A minibinder against an Fe2OG dioxygenase domain-containing protein

The target is an Fe2OG dioxygenase domain-containing protein from Pseudomonadota, possibly a single domain of it.

Target sequence: MPLVRNNERVMVEAPGWVALLWQRLGQVALPAVGTRVAQGLPKDLRFYKYAPGQRFKMHKDGPWMESGLTSQLTLLVYLNDDFSGGTTDFREFAVAPRTGSALLFVHDTWHEGTAVTEGTKYVLRSDVLYG

Starting binder, 64 residues: MKKEFVKEIETYLSKDGILRVTNIKQYEIVNGKPILTKLILIIDFAFFAEEETVQQLINYIKGR

The predicted pose of the binder on its target:
Amino acid sequence: MPLVRNNERVMVEAPGWVALLWQRLGQVALPAVGTRVAQGLPKDLRFYKYAPGQRFKMHKDGPWMESGLTSQLTLLVYLNDDFSGGTTDFREFAVAPRTGSALLFVHDTWHEGTAVTEGTKYVLRSDVLYG
Amino acid sequence: MKKEFVKEIETYLSKDGILRVTNIKQYEIVNGKPILTKLILIIDFAFFAEEETVQQLINYIKGR
């Protein structure tokens, strides 16, 4: 079976880190989606590791449902930038990772994690729940 | 079917003035009205300003 991604993923329940991420997002005006507003992040965090040659092919993210809420935005936090390649590519432009920076986008957005060519990329992934 | 798209890019500071936010929006024009279809926010610098916090996250995942 062909893989859409060949990076490594670990999913960890991390309420302390979730609370910190949510506190940081409180400094940013997150848009409403229709009548629904941002309420929080899921209790689990995902961590991705890309070794050289690893990538996450062009795709759209699916929603996450938790506690009666449905996510609308993907949250990525780049944990390092001492690697080559490994951009987040939205077809028309790409975002180069910078350590400690974050990226939010609507789930219904075509994107890929381009191949890492040298070094190891670490990314934290979460979602923003709406209700 | 004809489809028209409009893109907007805006850069601004967060509420506390610390984060630089680039907000990229895309609208599809439907019957002369803009409908928001895509939104990308890039939060530059200092989302995790403390290098220690980022290192703690890396160490946490590496210890798994």
């Amino acid at each position: 079976m062909p893989l859409v991604r060949n990076n490594e993923r670990v999913m960890v329940e991390a309420p302390g880190w979730v609370a910190l991420l949510w506190q940081r997002l409180g400094q940013v005006a997150l848009p409403a989606v229709g009548t629904r507003v941002a309420q929080g992040l899921p209790k689990d965090l995902r961590f991705y590791k890309y070794a050289p040659g690893q990538r996450f092919k062009m795709h759209k993210d699916g929603p996450w449902m938790e506690s009666g809420l449905t996510s609308q935005l993907t949250l990525l936090v780049y944990l390092n930038d001492d690697f080559s390649g490994g951009t987040t590519d939205f077809r028309e432009f790409a975002v180069a990772p910078r350590t400690g920076s974050a990226l939010l986008f609507v789930h219904d957005t075509w994107h890929e994690g381009t191949a890492v060519t040298e070094g190891t990329k670490y990314v934290l992934r979460s979602d923003v729940l709406y209700g | 079917m004809k489809k028209e798209f409009v893109k907007e890019i805006e850069t601004y500071l967060s509420k506390d003035g610390i984060l630089r936010v680039t907000n990229i929006k895309q609208y599809e024009i439907v019957n002369g009205k803009p409908i928001l279809t895509k939104l990308i926010l890039i939060i530059d610098f200092a989302f995790f300003a403390e290098e220690e916090t980022v290192q703690q996250l890396i160490n946490y995942i590496k210890g798994r």

The site spans a helical stretch of the target (W17 to Q27), several strands (including F47, K49, A102, L104 and Y122) and loops bearing L79 and F90 to R98. The binder's third strand pairs with the target backbone at A102 and L104, its loops face the helical stretch, and its helix lies across target W17, F47 and L79.

All structures and effects on binding here are computed predictions, not measurements. Each step mutates the incumbent, the best design so far.

Step 1. K7Y changes a first-strand lysine with no steady target contact, and K62D a loop lysine resting on target Y122. The predicted effect is much stronger binding, and this variant becomes the incumbent. Y7 meets target F93, while D62 stays against Y122, hydrogen-bonds to it and forms a salt bridge with target K49. Both the aromatic contact and the charge pairing plausibly help, in unknown shares.

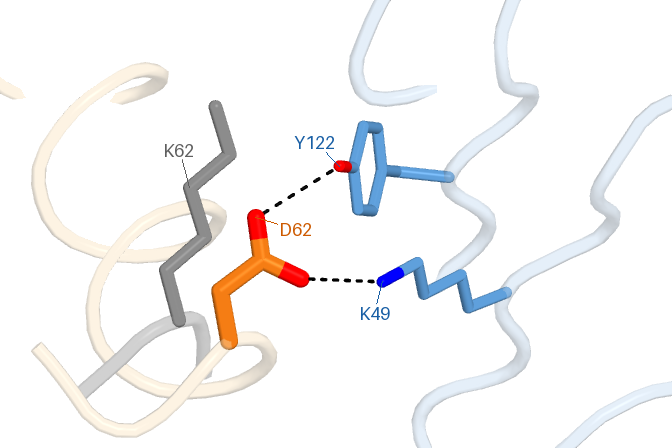
K62D beside target K49 and Y122, with the old side chain gray, the new one orange and target residues blue. In every panel, a dashed line is a polar contact in that particular model; a bond that most other predictions lack is treated as absent in the text.

Step 2. S14T alters a loop serine touching target Q27, and L41V a third-strand leucine that meets target L104 through both side chain and backbone. The pair is a predicted loss for binding and is dropped. Both new residues keep those partners, but binder Y7 leaves target F93 and binder K15 loses its backbone hydrogen bond with Q27. A shift in seating may be responsible.

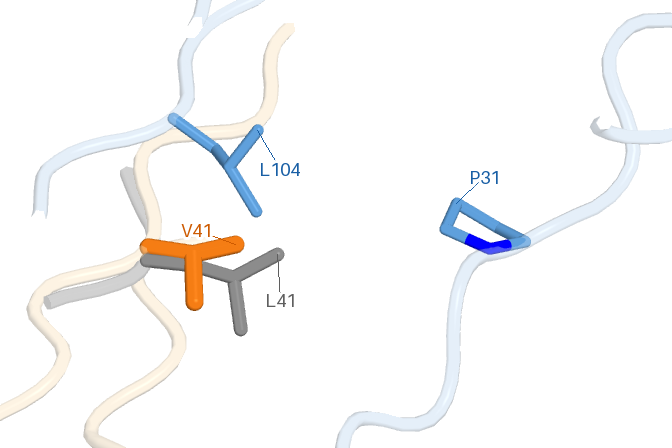
L41V with target P31 and L104.

Step 3. T22I replaces a second-strand threonine with no lasting target contact, and Y60I a helix tyrosine lying against target V12. The modelled effect on the interaction is unfavorable, so the incumbent stays. I22 finds no partner either, and I60 touches target F47 instead of V12. Losing the ring's reach is a likely cost, though T22I may contribute.

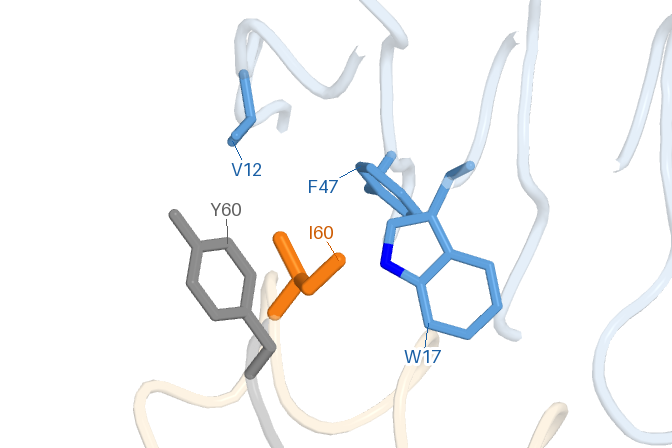
Y60I with target V12, W17 and F47.

Step 4. L39T changes a third-strand leucine on target P31. F47V changes a binder loop residue that contacts target L20, L21 and V77 and pairs with the backbone of G100. Binding is expected to be neither stronger nor weaker, and neither mutation is kept. T39 only grazes target L104 and F105, while V47 retains V77 and the backbone bond. Neither larger side chain appears essential here.

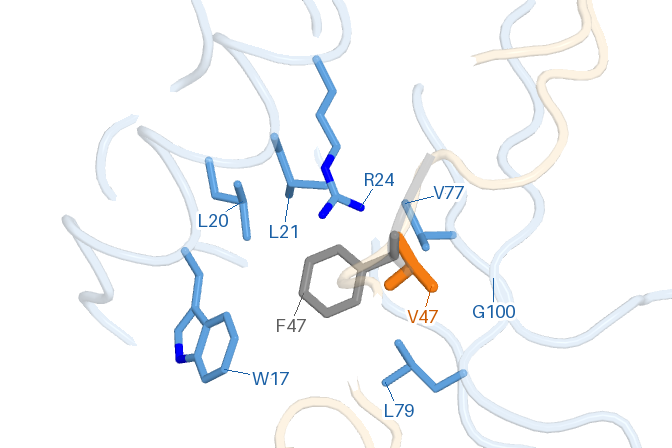
Binder F47V among target residues including L20, L21, V77 and G100.

Step 5. L19D replaces a loop leucine that just brushes target R24 and V28, and L41I reshapes the side chain on target L104. Together they are a computed gain for binding, and both carry forward. D19 forms a salt bridge with R24, as binder D16 now does too, while I41 preserves the L104 contacts. Two carboxylates around the arginine offer a reasonable explanation, although isoleucine may also help.

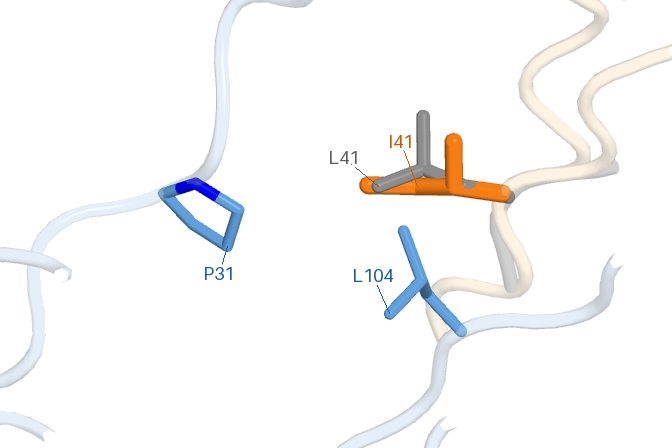
L41I with target P31 and L104.

Step 6. S14H and I18E change loop residues that rest on target Q27 and R24, respectively. The prediction is unfavorable, and the incumbent stands. H14 still touches Q27 and E18 gains a salt bridge to R24, but binder D16 loses its own, and binder K15 parts from Q27. Another carboxylate may simply compete for an arginine that is already served, though the histidine could also disturb the loop.

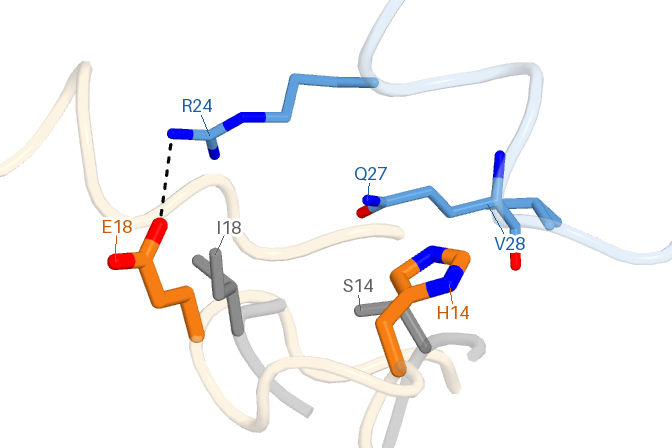
S14H and I18E with target R24, Q27 and V28.

Step 7. F45L acts just past the binder's third strand, where phenylalanine contacts target L21, R24 and A102 and shares a backbone hydrogen bond with G100. The expected effect is stronger binding, and L45 joins the incumbent. Leucine keeps all of these except L21. Along the strand, binder I40, I41 and I43 gain contacts with target L103, P31 and L104, respectively. The smaller side chain seems to let the strand settle more closely.

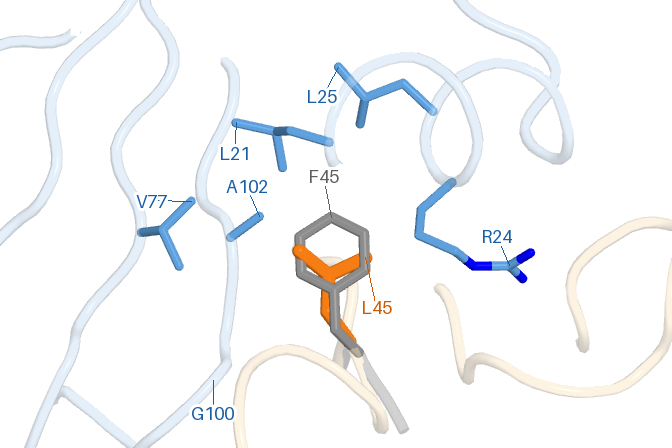
F45L among target residues including L21, R24, G100 and A102.

Step 8. I41L restores leucine where isoleucine touches target P31 and L104, and F47L changes the binder ring now resting on target L20. This is a modelled loss for binding, and both are discarded. L41 holds L104 but not P31, and L47 has no stable partner. With steps 2 and 5, this suggests that isoleucine fits position 41 best, though that position never changes alone.

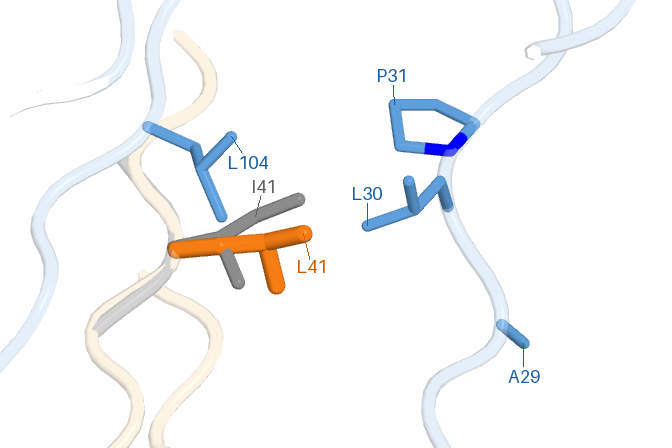
I41L with target A29, L30, P31 and L104.

Step 9. In the binder helix, V54L enlarges a residue on target L79, and L57K replaces a leucine nestled among target W17, F47, L79 and L124. The computed verdict is unfavorable, leaving the incumbent in place. L54 adds target T99, whereas K57 loses L79 and L124. Putting a charge into this hydrophobic patch is probably the main cost.

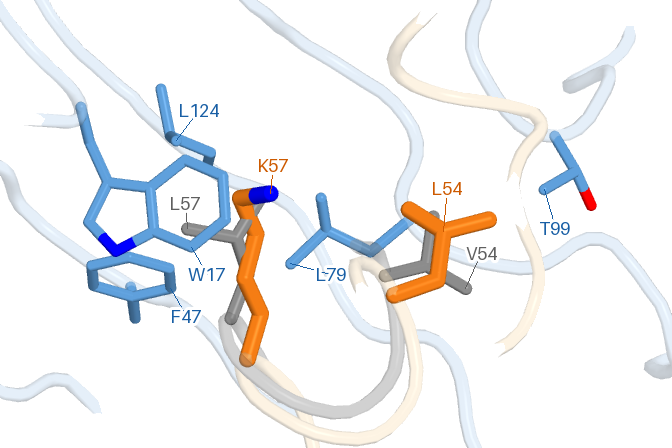
L57K and V54L with target W17, F47, L79, T99 and L124.

Step 10. D19L replaces an aspartate paired with target R24, and D62E lengthens the one engaging target K49 and Y122. Binding is predicted to get much weaker, and neither is retained. L19 touches R24 without a salt bridge, while E62 keeps both its salt bridge and its hydrogen bond. This points toward the lost charge at 19, consistent with step 5, although the longer glutamate may carry its own penalty.

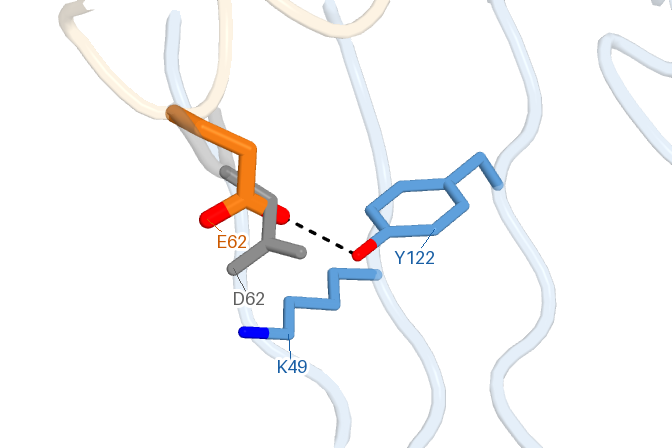
D62E with target K49 and Y122.

Step 11. D16N changes a loop aspartate that pairs with target R24 and has a backbone hydrogen bond to Q27. V21E changes a second-strand valine on target V28. The combination is a predicted loss for binding and is set aside. N16 still touches Q27 but makes neither polar interaction, and E21 remains on V28. The missing salt bridge and a charge beside valine could each hurt.

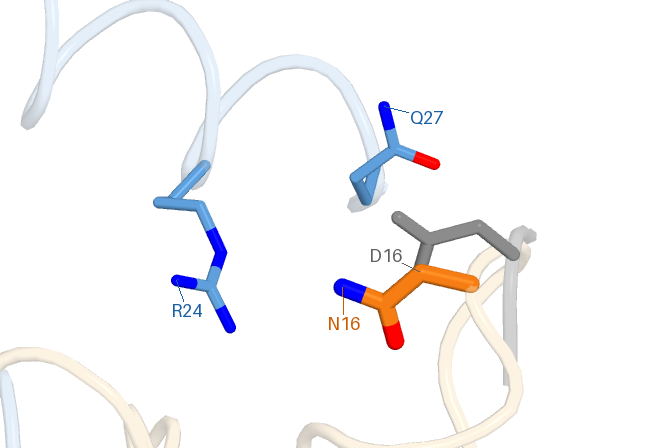
D16N with target R24 and Q27.

Step 12. L39F enlarges a leucine that now only skims target P31, L104 and F105, and Q56I replaces a helix glutamine on target W17. No appreciable effect on binding is predicted, so the incumbent remains. F39 settles against P31 and I56 keeps W17. Extra hydrophobic surface at these positions appears to buy little.

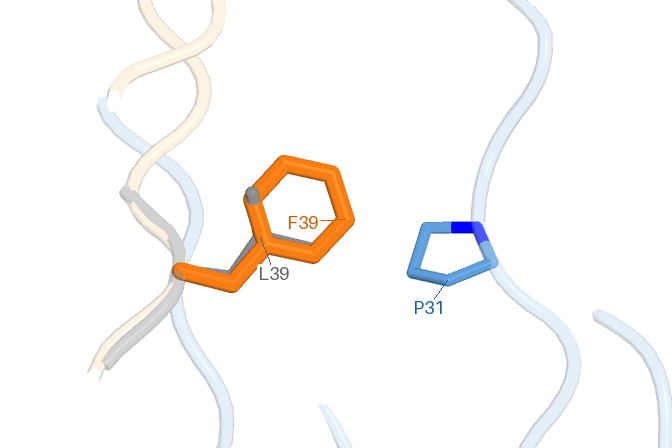
L39F with target P31.

Step 13. Y12R replaces a first-strand tyrosine in marginal contact with target V28 and A29. Modelled binding is about as strong as before, and the mutation is not adopted. Arginine touches the same residues just as lightly, which probably explains why so different a side chain is tolerated.

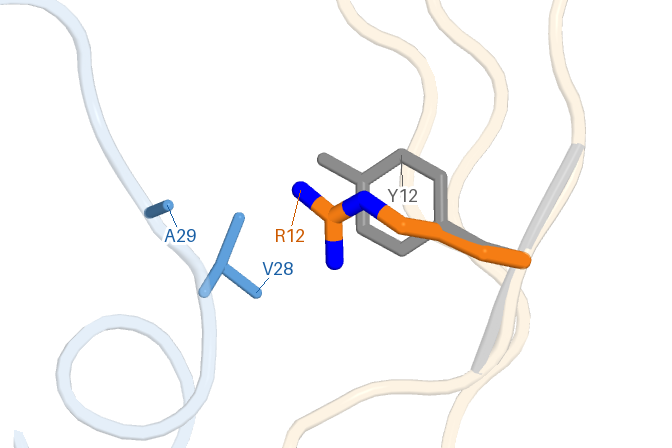
Y12R with target V28 and A29.

Step 14. I18K changes a loop residue that now only grazes target R24. Y60F removes the hydroxyl from a tyrosine that contacts target V12, W17 and F47 and hydrogen-bonds to W17. The pair is a computed loss for binding and is dropped. K18 lies against R24, and F60 keeps only V12. Adjacent positive charges and the missing hydrogen bond are both plausible causes.

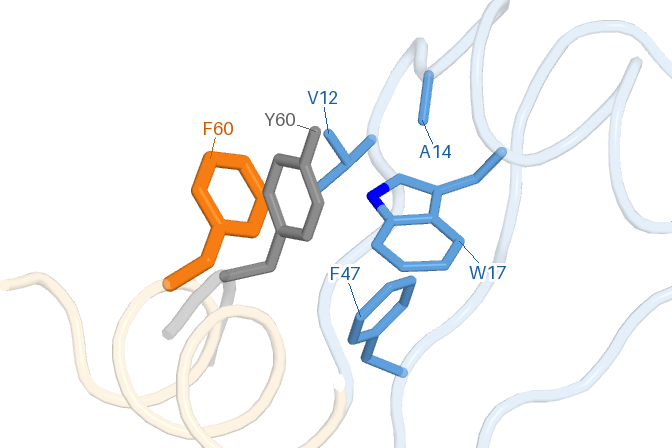
Y60F with target V12, A14, W17 and F47.

Step 15. I61E changes a helix isoleucine surrounded by target E8, R9, V10, F47, Y48, K49 and Y122. The predicted effect is unfavorable, and I61 stays. Of those partners, glutamate retains only F47, and neighboring binder Y60 slips off target W17. Because the mutation comes alone, it gives direct support for a nonpolar side chain here, even with target K49 nearby.

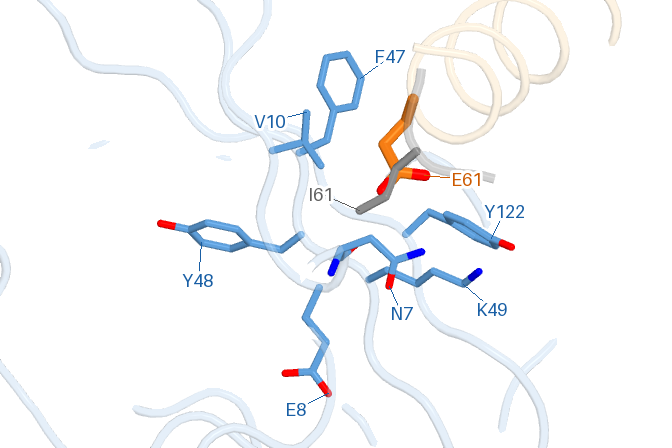
I61E among target residues including E8, V10, F47, K49 and Y122.

Step 16. D16Q replaces the aspartate on target R24 and Q27, and I61L alters the branching of the isoleucine enclosed by target V10, F47, Y122 and their neighbors. The expected effect is much weaker binding, and the incumbent holds. Q16 touches Q27 but loses the salt bridge and backbone hydrogen bond, while L61 contacts just target V12 and F47. Charge at 16 and shape at 61 probably both matter, though this pair cannot separate them.

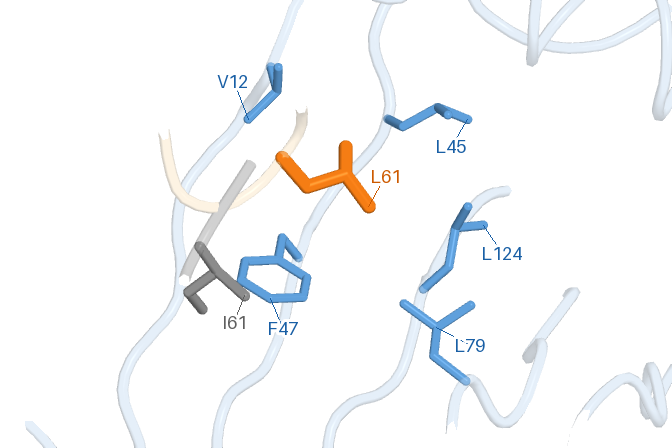
I61L, with the old binder laid onto the new pose, near target V12, L45, F47, L79 and L124.

The best design is the incumbent from step 7, carrying K7Y, L19D, L41I, F45L and K62D. It is predicted to bind far better than the start, and its interface is modelled with confidence.

Final sequence: MKKEFVYEIETYLSKDGIDRVTNIKQYEIVNGKPILTKLIIIIDLAFFAEEETVQQLINYIDGR

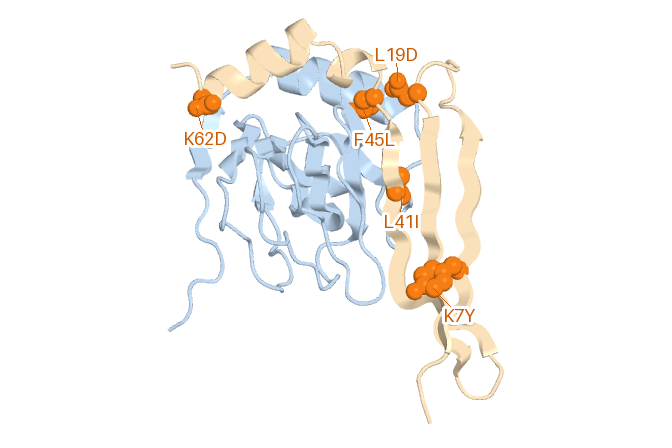
The whole final complex, with the target pale blue, the binder pale orange and side chains that differ from the start as orange spheres.

For this target, the predictions favor a binder strand paired with the backbone at target A102 and L104 and lined with isoleucines at binder positions 40 to 43. Just beyond it, leucine is preferred to phenylalanine at 45. Along the binder helix they favor L57 in the hydrophobic patch, Y60 with its hydrogen bond to target W17, and I61 fitted against the target strands. Around this core they favor aspartates at binder 16 and 19 facing target R24, another at 62 facing target K49 and Y122, and tyrosine at 7 against target F93. The preferences at 45 and 61 have single mutations behind them, while the others are inferred from paired mutations or contacts alone.

The predictions argue against charges at binder 57 and 61, neutral replacements for the aspartates at 16 and 19, and either charge at 18. Binder positions 12, 39 and 56 look tolerant of the substitutions tried. A new contact is not enough by itself, since a variant that adds a salt bridge while losing neighboring interactions can still be predicted to bind more weakly.